The target is an unannotated protein from an Actinomycetes bacterium.

Target sequence: MNMPDCEQAEKLADQLLAEYPGLVKRAGYGETVLFYNPTGLLPAGVYFASLKNHDGPNDQGSHLDRDGVFRVAFGLPDAAYEGLFGPRPPRPGKGRVVHLERDFATLDRLTPHPVYAWMGWVQMLSPSARNWQEIKPYLEESHRRAVALHDKRIRSSADVSRESRGE

Starting nanobody (VHH), numbered sequentially along the chain: QVQLVESGGGLVQAGGSLRLSCAASGSVSSITGVGWYRQAPGKERELVAAINSANGSTYYADSVKGRFTISRDNAKNTVYLQMNSLKPEDTAVYYCAANLRGSKGLYWGQGTQVTVSS

Folding the sequences together gives this model.
Amino acid sequence: MNMPDCEQAEKLADQLLAEYPGLVKRAGYGETVLFYNPTGLLPAGVYFASLKNHDGPNDQGSHLDRDGVFRVAFGLPDAAYEGLFGPRPPRPGKGRVVHLERDFATLDRLTPHPVYAWMGWVQMLSPSARNWQEIKPYLEESHRRAVALHDKRIRSSADVSRESRGE
Amino acid sequence: QVQLVESGGGLVQAGGSLRLSCAASGSVSSITGVGWYRQAPGKERELVAAINSANGSTYYADSVKGRFTISRDNAKNTVYLQMNSLKPEDTAVYYCAANLRGSKGLYWGQGTQVTVSS
């Protein structure tokens, strides 16, 4: 057992995997990603959630290297994101955070993602059970979004089959 | 590389049953999912059913839920589509497709014709 925050993130990842149908887990390099891919027909699937406990070269705005800190992040539909936080910010430059007046290092609060809020991604650092319970309606919206994206992608077999058939 | 060979198609009366087979060979250990698609004349190819190789989870299009069952036999590297209570609307060429880890697209079989008469 190397790190308690790694164990906490993995426990939450396993909870999400059990709670939301169709998720598959891929872990490596200190990050766990949950994809929606119930069919196994997409190369990886639709990004549903990401859990990590360390900063990366282009992802340092939440100070994840602090002891006991991990992030859970997930994508929201536009309406849900904008209802919580207003218009999505523009995409930041490489290595920078989105242009919002927010403290991306605050624990146990739902905030825009410091790097990916332009795509509607949000995060919570080291969630408490109470605050995690309060955001579950948004996780349900996120799961419905992932289902819709997956179904659209698998319906369009022509895009995928052209590469496989050499056409 | 994987090769997929479908069999089991044919002519059947409405209300009848057929079982399609998709036998896989080659890099079968890399298969992450197998799906059955169908294409009726003048229509786009559509996903009918799929099975996830990692956990065995299944998916069905609404039009076939309760009538079609997808299953697999890992020893034979074969995926089956049991089609019950067939309707004329199920008439199509049925294609087996597989995704392989690391590939950029699906691998397809040649297709097998299913014809359901009134």

All structures described here are computed models of the target with its binder, and the binding outcomes are predictions drawn from them, not measurements.

## Design 1: A50Q

The A50Q substitution, in CDR2 of the binder, ranks far worse than the starting design. Ala50 rests its methyl group against Thr39, in a loop of the target. With glutamine in its place, the model finds no reliable arrangement of the complex, so there are no new contacts to examine. A plausible inference is that the longer, polar side chain cannot fit where the loop lies so close. The starting sequence remains the working design.

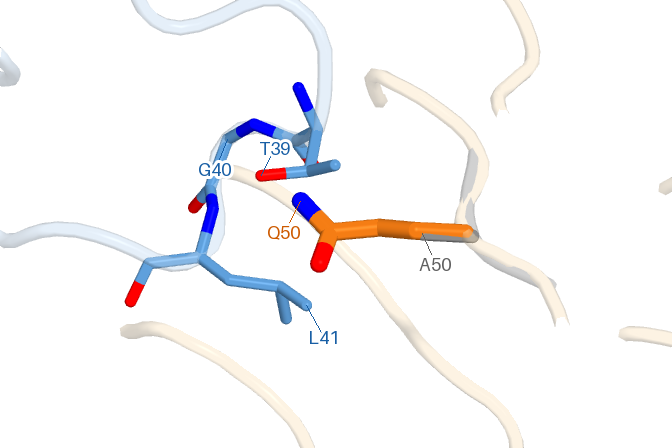
A50Q laid onto the earlier design's pose near target Thr39, Gly40 and Leu41, with the old side chain in gray, the new one in orange and target residues in blue. The close-ups each come from a single predicted structure, whose polar contacts are dashed; the discussion ignores those that don't recur across predictions.

## Design 2: G33R

With G33R in CDR1, the binder is much less likely to bind, by the model. Gly33 forms a main-chain hydrogen bond with the target's Gly40, and the arginine variant cannot be placed on the target with any certainty. Two glycines can bring their backbones unusually close, and a large side chain probably prevents that approach. Gly33 stays.

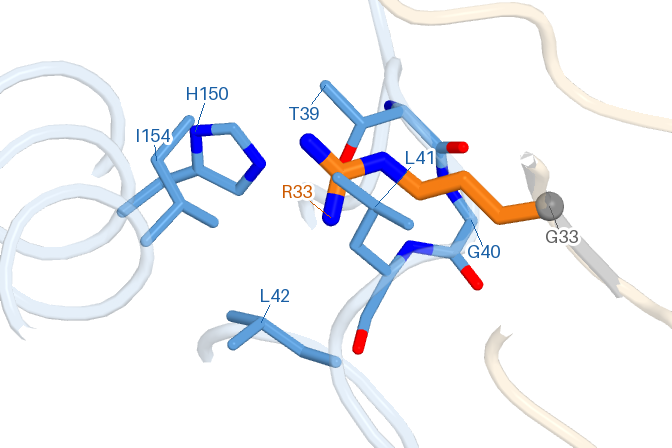
G33R superimposed on the earlier design's pose, with target residues 39 to 42, His150 and Ile154.

## Design 3: S103T

S103T, in CDR3, ranks about level with the working design. Ser103 only grazes the target's Pro43, and threonine does the same. The extra methyl group appears to find nothing to bury itself against at this edge of the interface. The substitution is not carried forward.

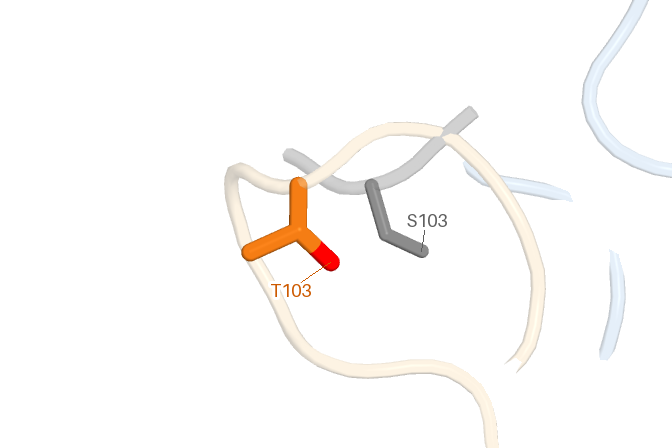
The S103T substitution, with no target residue near enough to be drawn.

## Design 4: N99R

N99R, also in CDR3, is predicted to stabilize the complex. Asn99 lies against the target's Leu41. Arginine keeps that contact, extends to Pro43, and forms hydrogen bonds with the backbone of the target's Leu41 and Val160. Nearby, the binder's Leu106 loses its contact with Leu41.

Arginine offers a flexible hydrocarbon stem that can lie along nonpolar residues, and a guanidinium tip that donates hydrogen bonds to carbonyl oxygens. That pairing seems to suit a loop presenting both hydrophobic side chains and accessible backbone. The N99R variant becomes the working design.

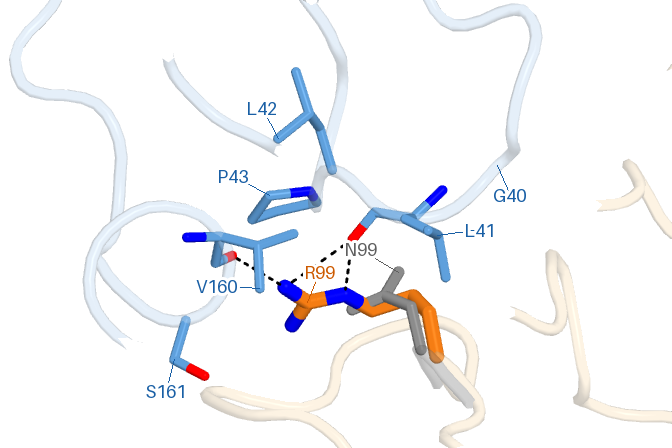
N99R beside target residues 40 to 43, Val160 and Ser161.

## Design 5: I51L

The CDR2 substitution I51L leaves the ranking essentially unchanged. Isoleucine and leucine alike make only marginal contact with the target's Thr39, so moving the branch point of the side chain alters little at the interface. A hydrogen bond appears between the binder's Ser57 and the backbone of the target's Pro38, but it brings no evident advantage. Ile51 is retained.

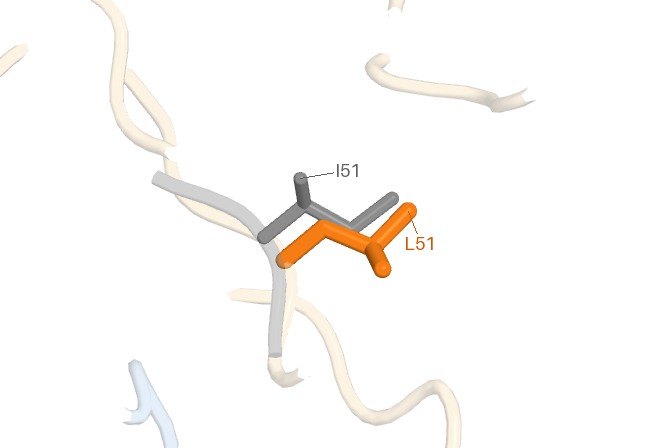
The I51L substitution, with no target residue within drawing range.

## Design 6: N52T

N52T, in CDR2, performs much like the working design in silico. Asn52 hydrogen-bonds to the backbone of the target's Asn37 and Pro38 and sits against Pro38 and Thr39. Threonine keeps only the Thr39 contact, while the binder's Arg99 gains one with the target's Gly40.

Losing the hydrogen bonds carries no apparent net cost. One possible reason is that such bonds replace others to water, and so can add little overall. The working design keeps Asn52.

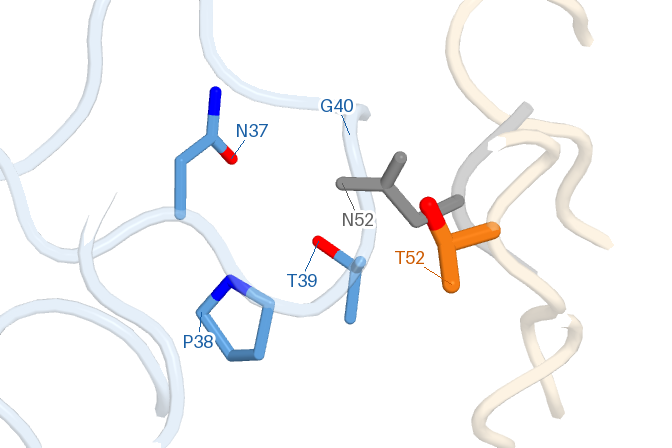
N52T next to target Asn37, Pro38, Thr39 and Gly40.

## Design 7: N52R

N52R is expected to leave affinity about where it is. Arginine gives up the hydrogen bonds of Asn52 but spreads across the target's Val24, Pro38, Thr39 and Gly40. Elsewhere, the binder's Ser57 bonds to the backbone of the target's Pro38, and its Arg99 meets Gly40.

The position evidently has room for a long side chain that can bend, although the wider contact may only offset the lost bonds and the cost of ordering it. The substitution is not adopted.

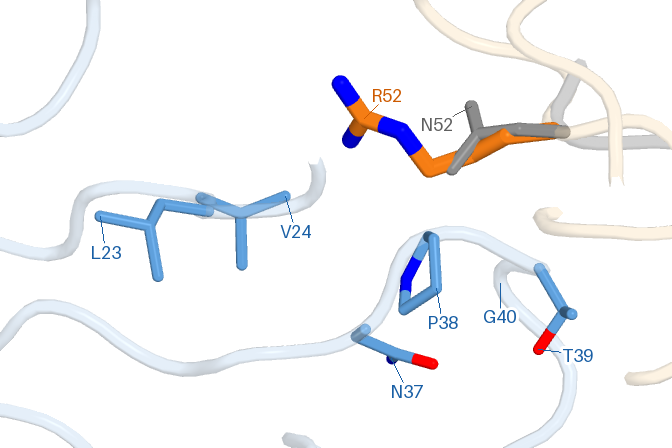
N52R with target Leu23, Val24 and residues 37 to 40.

## Design 8: L106F

The design carrying L106F in CDR3 outperforms the working design in silico. Leu106 touches the target's Val160 but has been out of contact with Leu41 since Arg99 was introduced. Phenylalanine reaches both.

These target residues are far apart in sequence, yet one broad aromatic ring can span them. Fuller burial of this hydrophobic patch is the likely source of the gain. Phe106 joins Arg99 in the working design.

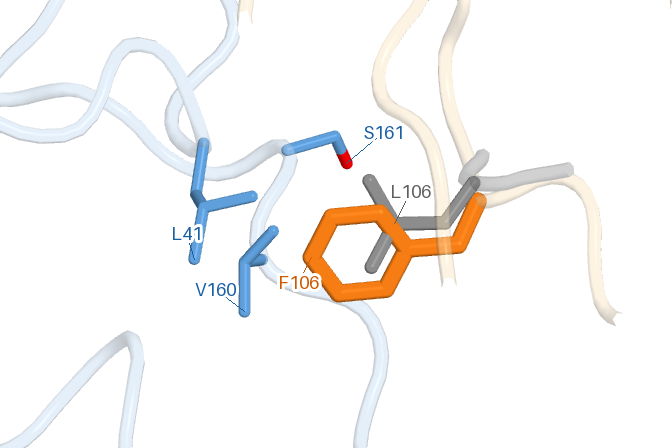
L106F alongside target Leu41, Val160 and Ser161.

## Design 9: R99W

R99W ranks far below the working design. In that design, Arg99 runs along the target's Gly40, Leu41, Leu42 and Pro43 and hydrogen-bonds to the backbone of Leu41. The tryptophan variant yields no dependable model of the complex. Its wide, rigid indole presumably cannot follow the path that arginine takes along the loop. Arg99 is kept.

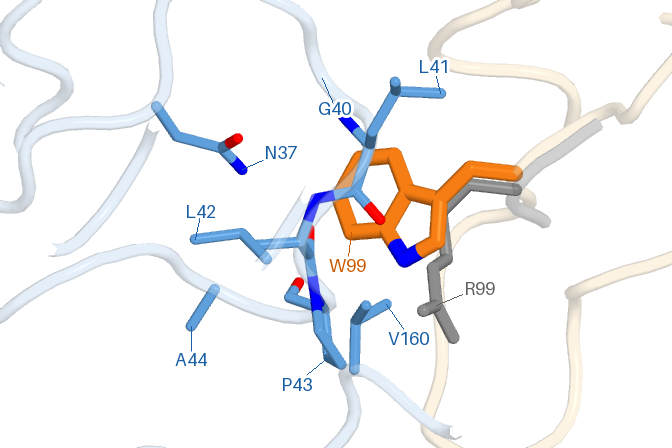
R99W laid over the earlier design's pose, with target Asn37, residues 40 to 44 and Val160.

## Design 10: R99Y

R99Y is predicted to destabilize the complex severely. Tyrosine still meets the target's Leu41 and Pro43, but it loses arginine's contacts with Gly40 and Leu42 and the hydrogen bond to the Leu41 backbone. The binder settles in a different position, and its Asn52 switches its hydrogen bond from the backbone of the target's Pro38 to that of Asn37.

Together with tryptophan, this suggests that a stiff ring fits poorly at position 99, even one bearing a hydrogen-bond donor. The working design is unchanged.

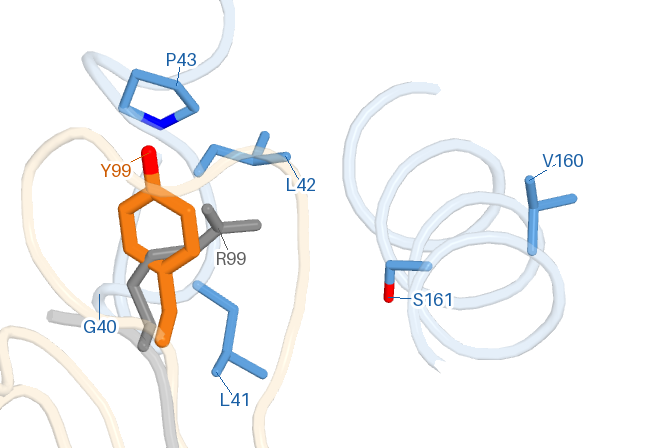
R99Y near target residues 40 to 43, Val160 and Ser161.

## Design 11: N52Y

By the model, N52Y makes the binder far less likely to bind. Asn52 now lies against the target's Pro38 and Thr39, with a hydrogen bond to the Pro38 backbone. With tyrosine, no binding geometry emerges that can be trusted.

Length alone is an unlikely cause, since arginine is tolerated in an earlier background. The trouble may be a bulky ring that cannot bend away from the loop. Asn52 remains.

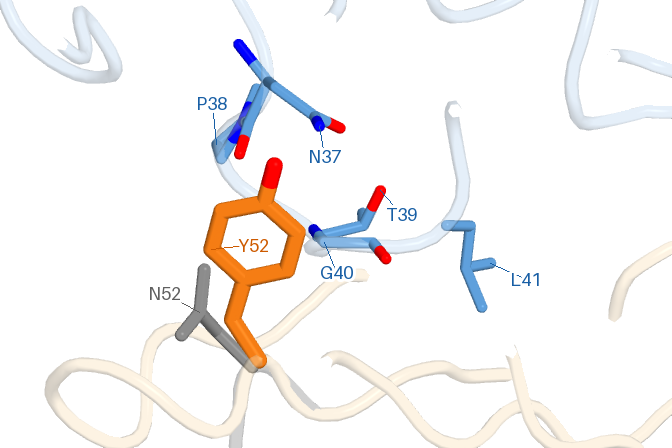
N52Y placed on the earlier design's pose, with target residues 37 to 41.

## Design 12: R99L

R99L underperforms the working design in silico. Leucine preserves the contacts with the target's Leu41, Leu42 and Pro43, but it misses Gly40 and cannot replace arginine's hydrogen bond.

The binder also moves. Its Tyr37 loses a hydrogen bond to the backbone of the target's Ile154, and its Ala50 parts from Leu41. Its Asn52 trades the bond to Pro38 for one to the target's Asn37 backbone and touches Gly40, while its Tyr59 gains a bond to the target's Asp151.

The penalty is milder than with the aromatic residues, which suggests that an aliphatic chain does part of arginine's job but lacks its reach and polar tip. Arg99 stays in place.

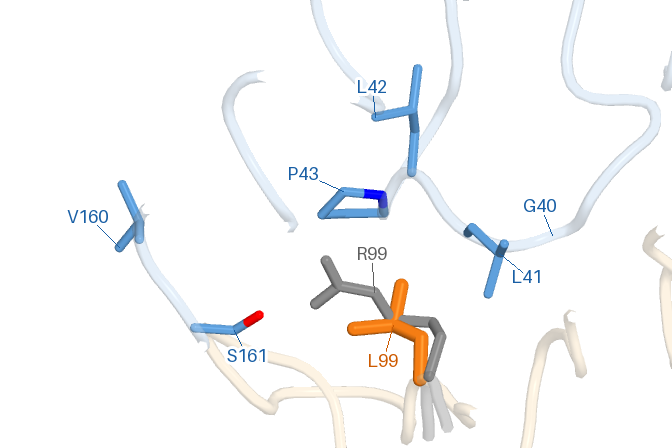
R99L shown with target residues 40 to 43, Val160 and Ser161.

## Design 13: N52L

N52L is expected to reduce affinity. Where Asn52 bonds to the backbone of the target's Pro38 and sits snugly against Pro38 and Thr39, leucine merely brushes residues 37 to 40. The binder is repositioned, so that its Ala50 loses the target's Leu41 and its Tyr59 forms a hydrogen bond with the target's Asp151.

The missing bond to Pro38 cannot be the whole explanation, because threonine and arginine also lack it. More likely, a branched, wholly nonpolar side chain neither fits closely nor suits the polar backbone here. The substitution is set aside.

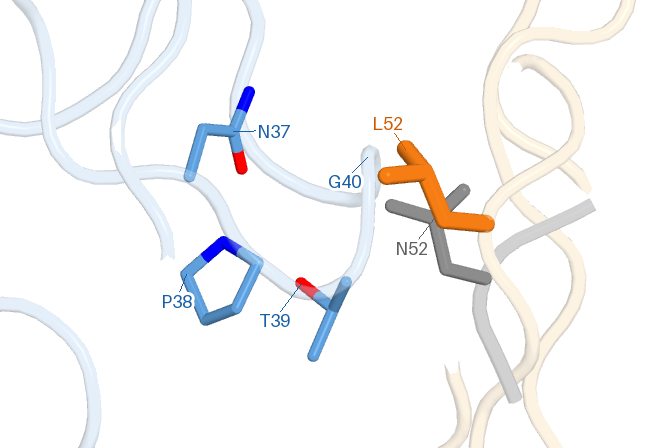
N52L beside target Asn37, Pro38, Thr39 and Gly40.

## Design 14: G35S

G35S, in CDR1, ranks worse than the working design. Gly35 has only faint contact with the target's Leu41. Serine makes a fuller one, but the binder's framework residue Leu47 loses its own contact with Leu41.

The glycine may leave a space that accommodates the target's leucine. Serine would narrow that space and put a hydroxyl against a hydrophobic side chain. Gly35 is retained.

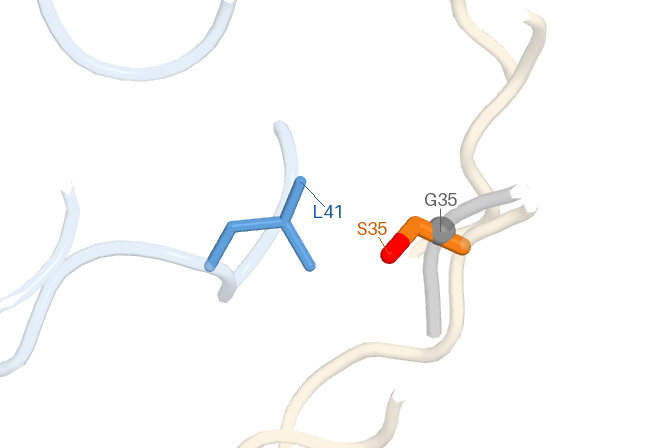
G35S next to target Leu41.

## Design 15: Y59H

Y59H, in CDR2, is expected to enhance affinity. Histidine lies against the target's Thr39 and Ile154, just as tyrosine does, and the binder's Leu47 loses contact with the target's Leu41.

These contacts do not explain the gain. The smaller, more polar ring may sit more comfortably between the target's loop and helix, but that is conjecture. Leu47 loses the same contact with G35S, so that loss alone does not decide an outcome. His59 enters the working design.

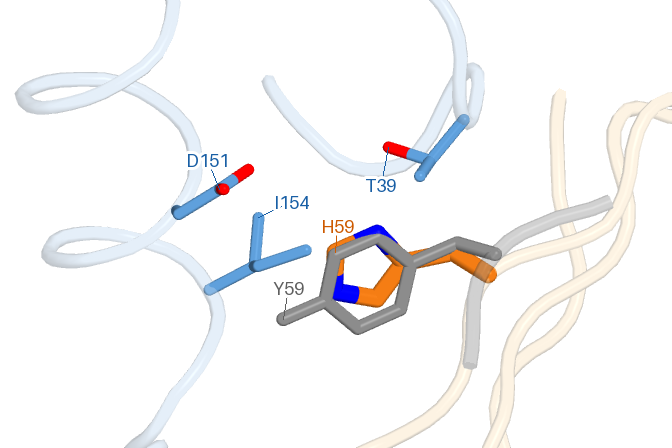
Y59H with target Thr39, Asp151 and Ile154.

## Design 16: N52Y

Made now alongside His59, N52Y again ranks far worse than the working design. Asn52 still bonds to the backbone of the target's Pro38 and contacts Pro38 and Thr39, whereas the tyrosine variant once more has no credible bound arrangement. A smaller ring at position 59 does not rescue it, which supports the idea of a local misfit at position 52. Asn52 is kept.

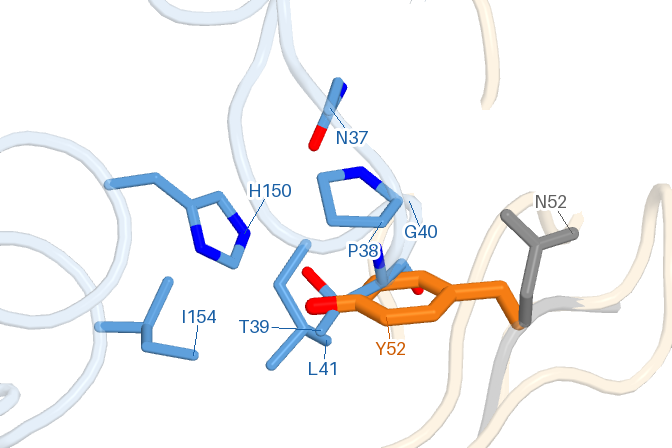
N52Y overlaid on the earlier design's pose, with target residues 37 to 41, His150 and Ile154.

## The final design and its target

The best design overall combines N99R, L106F and Y59H. It ranks far better than the starting design, and its interface is modeled with confidence.

Final sequence: QVQLVESGGGLVQAGGSLRLSCAASGSVSSITGVGWYRQAPGKERELVAAINSANGSTHYADSVKGRFTISRDNAKNTVYLQMNSLKPEDTAVYYCAARLRGSKGFYWGQGTQVTVSS

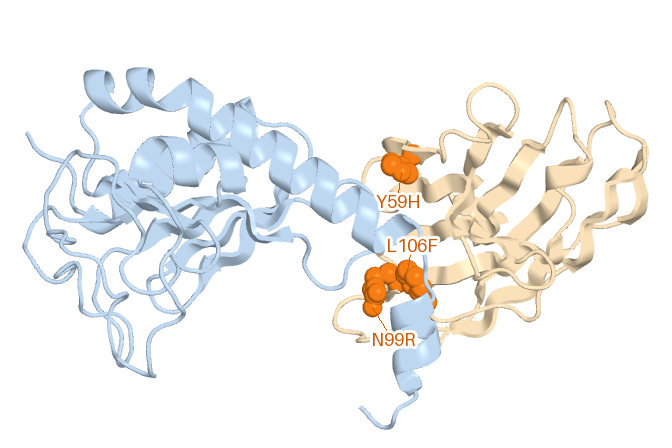
The whole final complex, with the target in pale blue, the binder in pale orange and the side chains that differ from the start as orange spheres.

The predictions favor a binder that closely follows the target's loop from Pro38 to Pro43, covering Leu41 and bonding to the exposed backbone. On the binder, Thr32 and Gly33 bond to the target's Gly40, Asn52 to Pro38 and Arg99 to Leu41. The binder's framework holds a second stretch of the target, with Tyr37 bonding to the backbone of Ile154, Leu47 pairing backbones with Arg155, and Tyr37 and Trp108 resting against Ser157.

Among the side chains tried, the models prefer long, flexible arginine at binder position 99, phenylalanine at 106 to span the target's Leu41 and Val160, and histidine over tyrosine at 59. They favor keeping Gly33, Gly35 and Ala50 small. Position 52 accepts asparagine, threonine or arginine, and conservative changes at 51 and 103 make little difference. The predictions argue against added bulk beneath the target loop, and against aromatic rings or leucine at binder positions 52 and 99.